Substitutions in a minibinder against a STAS/SEC14 domain protein

The target is a STAS/SEC14 domain-containing protein from Pontibacterium, possibly one domain of the full protein. Its binding site is mostly helical, with aromatic and aliphatic side chains alongside several charged ones.

Target sequence: MALSSEFEEKDGYVIARISGVEALPNEYHEQVRLILAYCEATQCFNVLIDETEAHSCFTVKQEYELSSWLLSNPLMVKMKRIAWIGKQDKYERAKVFEGFTRIQDIDFHVFRRREGAERWLRGGSR

The starting design is a 67-residue minibinder: RSRDDDDEDSEENRRRKKRKSREVREAYDALVAYVRKAGIEDPEEEEALMRSIRADVSAALRKIAAN

Predicted structure:
């Protein structure tokens, strides 16, 4: 099943729904480019990343290298609030990444439920 | 804020740096634990990854100290 992204513009944030299998670094790079392009087109930099229908096949080393690539990307300076939801078995990994974003001073947070993520993206407390 | 008016914020800035530094060190500990739990087969690959993580943490701590 190929990787695919669907976008929805909400009031004050955008949703990127990711589905399929992500196994190649260039698929990750292209996904990031699509998300950033949608943010630019809508002039909205609060984003919900919904990976509940996605599968990532990266090793721990690949995950760190892709994360470092992303977080060092100068286009990230435009991003505001980034919320993530996904599969329960990926939550521990996502929480580790959340910690790593504190190292880079990026406002990224992992949520168990879409409702909490959307409340935060609309300006609420985490 | 202007440097000329930052006396009143000096203590709060020090507390902010201390909190951020603690958060970075806690993130480092969690990331190291995750990497070791992952069972990377090649020890040289694991060590290279650990060096990259330490470099990123060191750079972040220096940036916090400078701000």

Every structure and every effect on binding described here is computed, not measured.

At the start, the binder's first helix lays Val24, Ala27, Leu31, Tyr34 and Ala38 along a target surface that includes Ile103, Val96, Tyr64 and Val60, while its Lys20 and Lys37 form salt bridges with target Asp105 and Glu92. The second helix meets target Lys61, Tyr64 and Ile103. Each variant is made from the best design so far and compared with it.

Should a binder with aspartate in place of Leu49 and serine in place of Asp56 be considered a gain-of-binding variant? No, it is predicted to lose binding. In the second helix, Leu49 rests against target Lys61 and Tyr64, and Asp56 hydrogen-bonds to that tyrosine. The variant cannot be placed reliably on the target, so its contacts are unknown. Either a charge in a nonpolar contact or a shortened hydrogen-bonding side chain could be responsible.

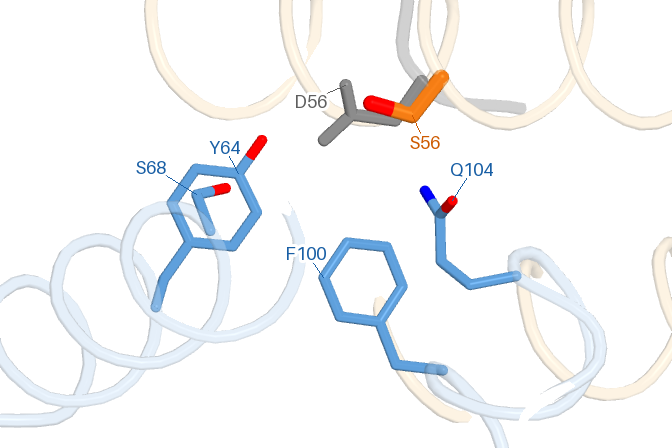
Serine (orange) in place of binder Asp56 (gray), with target Tyr64, Ser68, Phe100 and Gln104 in blue. These views use one predicted model apiece and draw its polar contacts as dashes; the text follows the consensus of the predictions, so the two can differ.

Would histidine in place of Leu49 hurt the binder's grip on the target? Yes, it is expected to weaken binding, and no dependable bound arrangement emerges. Here the loss traces to position 49 alone. A flat, polar ring probably fits against target Lys61 and Tyr64 less well than leucine's branched hydrocarbon.

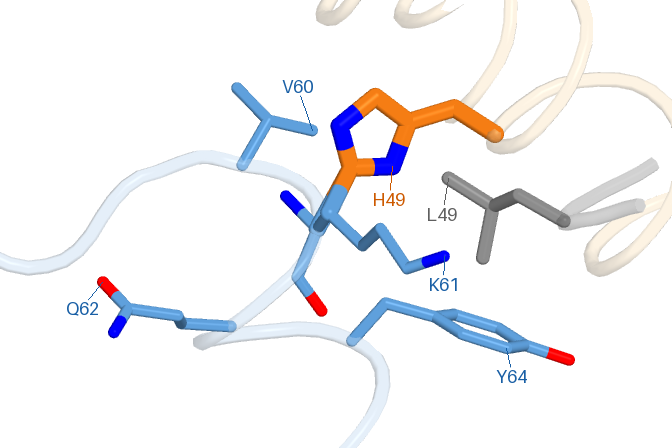
Histidine in place of binder Leu49, with target Val60, Lys61, Gln62 and Tyr64.

Does arginine in place of Glu45 confer improved recognition of the target? No, predicted recognition worsens. Glu45, in the binder's second helix, lies against target Lys61. Arginine would bring two positive charges together, a plausible cause, although the modelled complex is too uncertain to show it.

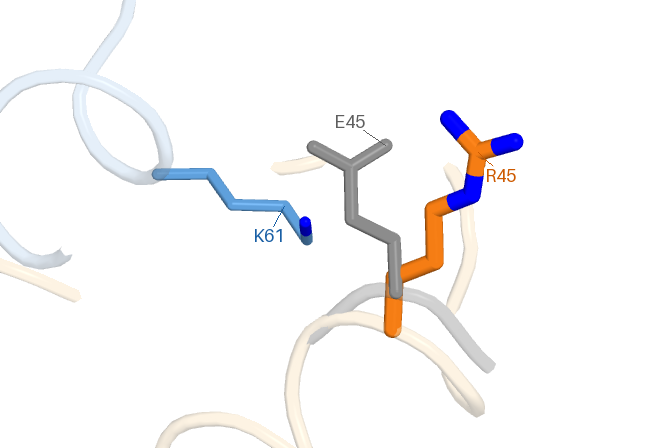
Arginine in place of binder Glu45, with target Lys61.

Which direction does affinity move with leucine in place of Ala38 and phenylalanine in place of Ile53? Downward, by prediction. The binder's Ala38 touches target Val60 from the first helix, and its Ile53 touches target Tyr64 from the second. Both replacements are bulkier and may crowd these contacts, but the variant's position is unresolved and neither substitution can be blamed individually.

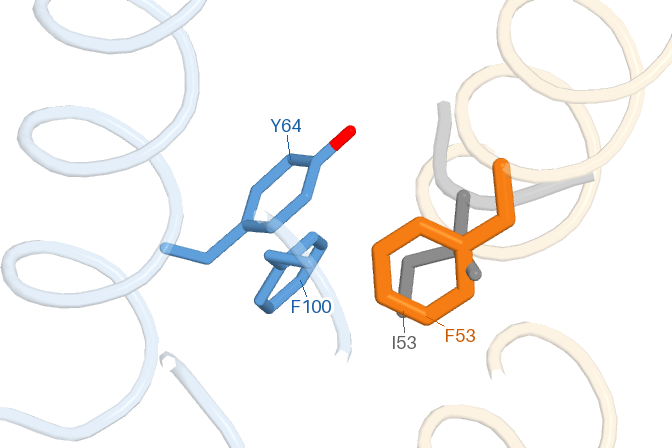
Phenylalanine in place of binder Ile53, with target Tyr64 and Phe100.

Should leucine in place of Glu45 count as a gain of binding? No, the computed result is a loss, with no trustworthy picture of the new contacts. Leucine would not repel target Lys61, yet it fares poorly, as arginine does. Together these results suggest that the binder's negative charge is useful here.

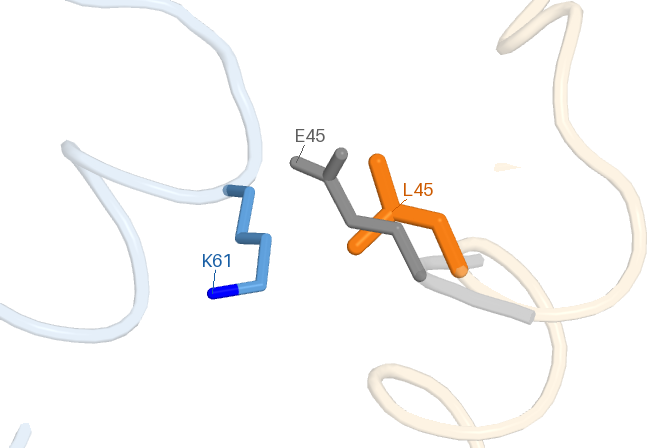
Leucine in place of binder Glu45, with target Lys61.

Would lysine in place of Arg25 loosen the binder's grip? No, predicted binding holds steady. Neither side chain makes a lasting contact with the target from this first-helix position, and the positive charge is preserved. The substitution is not kept.

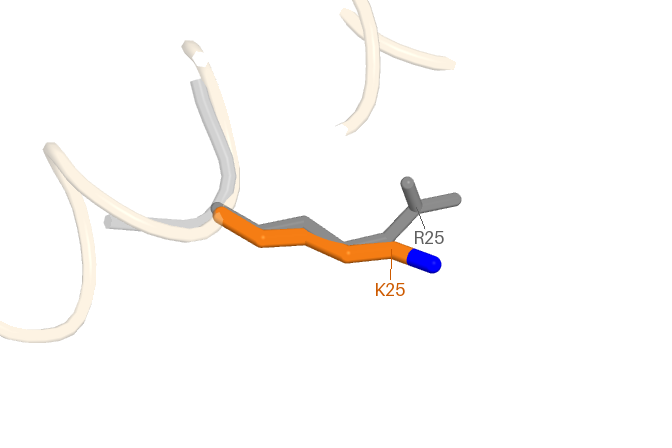
Lysine in place of binder Arg25, with no target residue near enough to draw.

Does arginine in place of Lys37 improve recognition of the target? No, modelled recognition is essentially unaffected. Both residues reach from the binder's first helix to form a salt bridge with target Glu92, so either positive group seems to serve. Lys37 stays.

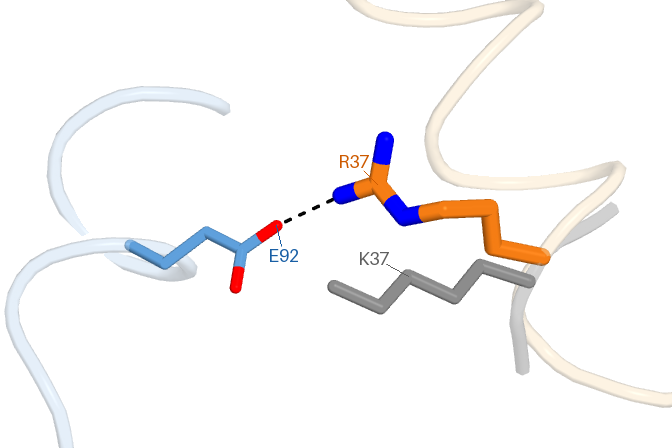
Arginine in place of binder Lys37, with target Glu92.

Which way does affinity move with histidine in place of Val35 and alanine in place of Leu49? Predicted affinity falls, and the binder finds no convincing position. Its Val35, in the first helix, only grazes target Val60, whereas its Leu49 leans on target Lys61 and Tyr64. Alanine removes most of that side chain, which fits the earlier losses at 49, though the histidine may also contribute.

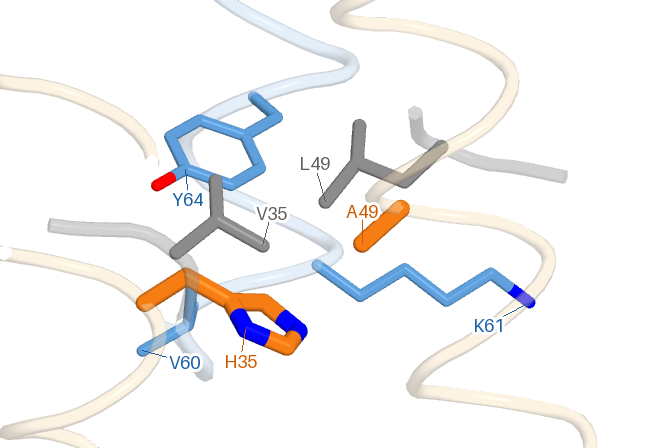
Alanine in place of binder Leu49 and histidine in place of Val35, with target Val60, Lys61 and Tyr64.

Is a binder with leucine in place of Lys37 and asparagine in place of Asp56 a gain-of-binding variant? No, it is expected to lose binding. Leucine cannot form the salt bridge to target Glu92, and neutral asparagine may accept a weaker hydrogen bond from target Tyr64. Their effects cannot be separated, and the new contacts are uncertain.

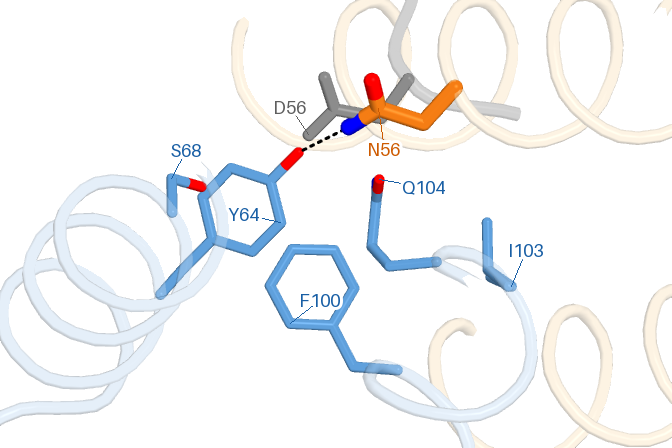
Asparagine in place of binder Asp56, with target Tyr64, Ser68, Phe100, Ile103 and Gln104.

Would threonine in place of Ile53 hurt the binder's grip? Yes, modelled binding weakens, leaving no reliable complex to inspect. Threonine is branched like isoleucine but smaller and polar, so it probably offers the ring of target Tyr64 less nonpolar surface. The starting design remains the best design so far.

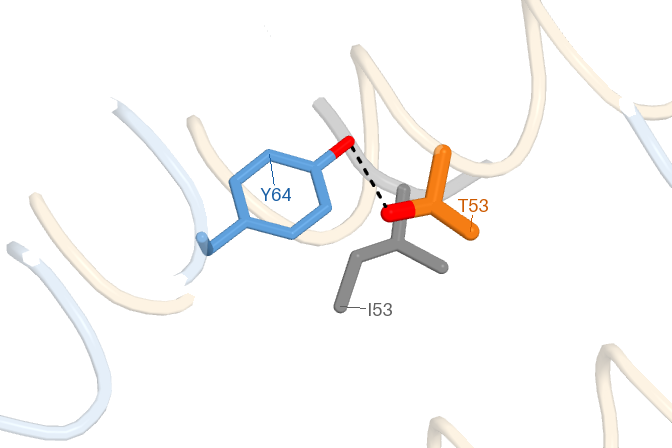
Threonine in place of binder Ile53, with target Tyr64.

Does threonine in place of Tyr34 confer improved recognition? Yes, predicted recognition improves, and this becomes the best design so far. The first-helix tyrosine spans target Val60, Arg93 and Val96, while threonine touches just Val96. Elsewhere, binder Glu45 gains a salt bridge with target Lys61, and binder Ala27 and Ser52 meet target Arg102 and Tyr64, respectively. In exchange, binder Leu31, Lys37 and Ala38 lose their respective contacts with target Tyr64, Glu92 and Val60. Removing the large ring may let the helices settle more favorably.

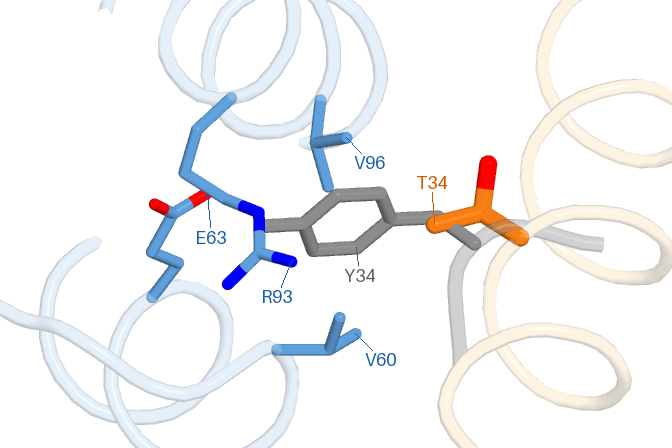
Threonine in place of binder Tyr34, with target Val60, Glu63, Arg93 and Val96.

Where does affinity go with arginine in place of Ala30? Computed affinity goes down relative to the Thr34 design. Neither residue steadily touches the target from this spot in the binder's first helix. A hydrogen bond involving backbone appears between binder Ser52 and target Tyr64, but the contacts do not explain the loss.

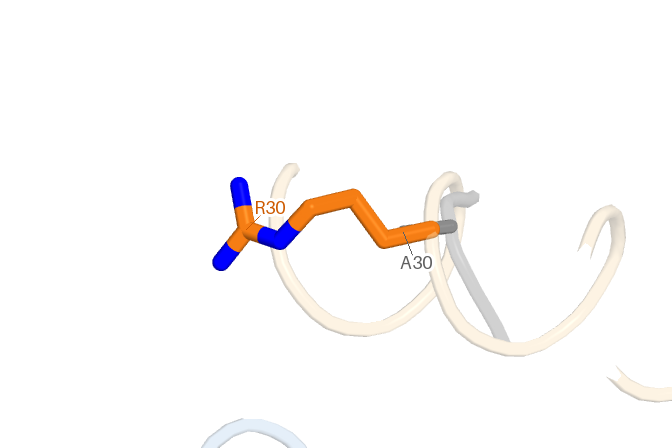
Arginine in place of binder Ala30, with no target residue near enough to draw.

Should tryptophan in place of Leu31 be considered a gain of binding? Yes, the predicted gain is large. In the best design so far, this first-helix leucine rests on target Phe100. Tryptophan keeps that contact and also reaches target Glu63, Tyr64, Ser67 and Val96, suggesting that its broad ring fills space leucine leaves open.

The binder also shifts. Its Tyr28 meets target Tyr64, its Lys20 hydrogen-bonds to the backbone of target Ile103, and its Ala27 trades target Gly99 and Arg102 for Phe100. Binder Glu23 also leaves Arg102. Trp31 is carried forward with Thr34.

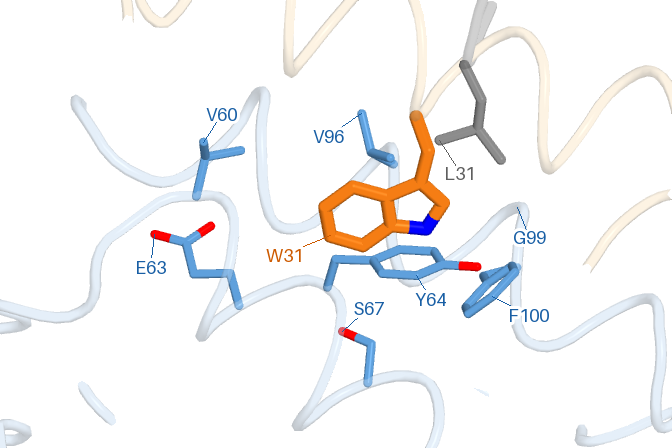
Tryptophan in place of binder Leu31, with target residues including Glu63, Tyr64, Ser67, Val96 and Phe100.

Would asparagine in place of Tyr28 hurt the binder's grip? Yes, it is predicted to weaken binding sharply. From the first helix, Tyr28 nestles against target Tyr64, Phe100 and Ile103, whereas asparagine holds no steady contact and is probably too short and polar for this patch. Binder Ile40 also loses target Val60, and new contacts from binder Glu23, Thr34 and Leu49 do not compensate.

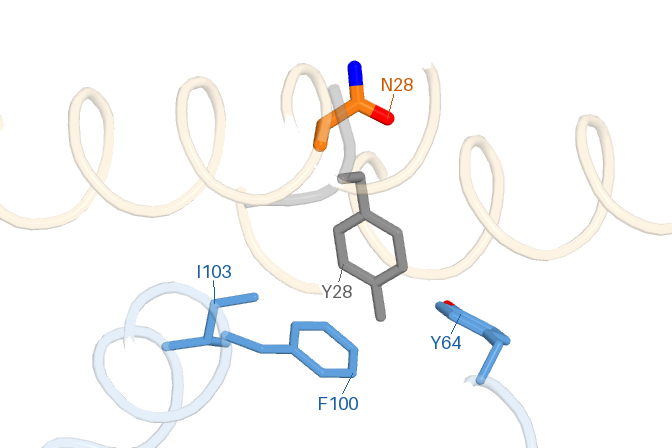
Asparagine in place of binder Tyr28, with target Tyr64, Phe100 and Ile103.

Do glutamate in place of Tyr28 and valine in place of Ile40 improve recognition? No, computed recognition worsens greatly. Glutamate keeps none of the tyrosine's contacts, and the shorter valine, in a binder loop, only brushes target Val60. Target Ile103 loses its hydrogen bond from binder Lys20 and its contact with binder Ala27, although other contacts form, including a hydrogen bond from binder Asp56 to target Ser68. Given the asparagine result, the missing ring is the likely main cause, but valine's share is unknown.

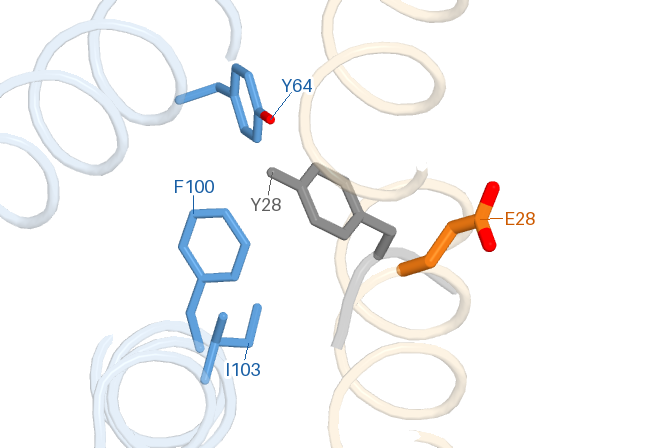
Glutamate in place of binder Tyr28, with target Tyr64, Phe100 and Ile103.

Which direction does affinity move with glutamine in place of Ser52 and alanine in place of Val57? Upward, by prediction, and both substitutions are kept. Neither original residue, in the binder's second helix, steadily contacts the target at this stage. Glutamine just skims target Tyr64 and alanine makes no lasting contact, so the interface explains little. Both new residues favor helices more than those they replace and may steady the binder, but neither can be credited alone.

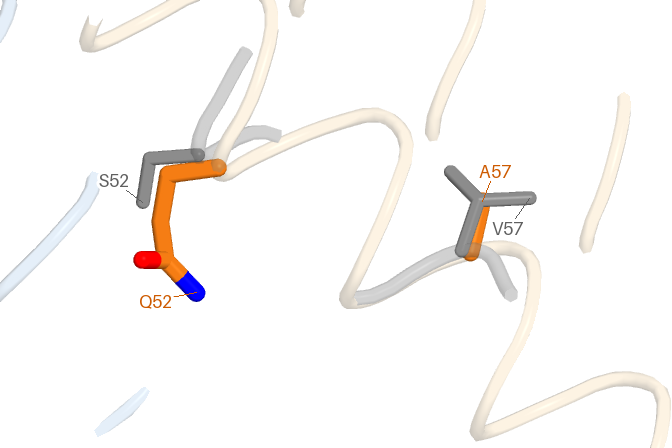
Glutamine in place of binder Ser52 and alanine in place of Val57, with no target residue near enough to draw.

The best design overall carries Trp31, Thr34, Gln52 and Ala57. It is predicted to bind far better than the starting design, with a confidently modelled interface.

Final sequence: RSRDDDDEDSEENRRRKKRKSREVREAYDAWVATVRKAGIEDPEEEEALMRQIRADASAALRKIAAN

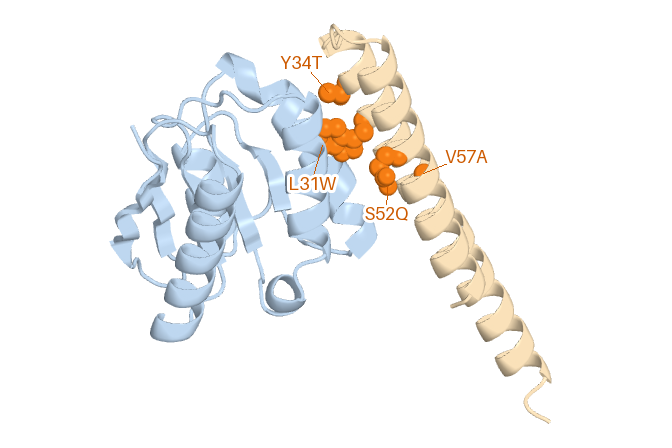
The final complex, with the target pale blue, the binder pale orange and side chains that differ from the start as orange spheres.

For this target, the predictions favor aromatic side chains against its Tyr64 and Phe100: tryptophan at binder position 31, which also reaches target Val96, and tyrosine at 28, which joins binder Val24 and Ala27 on target Ile103. At binder position 34 they prefer compact threonine, which ends up against target Arg93, to tyrosine. On the second helix they favor keeping aliphatic Leu49 and Ile53, beside target Lys61 and Tyr64, and acidic Glu45, though these were varied only in the starting design. Around this core, binder Lys20 engages target Asp105 and the Ile103 backbone, binder Asp56 hydrogen-bonds to target Tyr64, and binder Ala38 and Ile40 cover target Val60, but no variant isolates their contributions.

The predictions disfavor smaller polar or acidic residues at binder position 28, polar replacements at 49 or 53, removal of the negative charge at 45, and arginine at 30.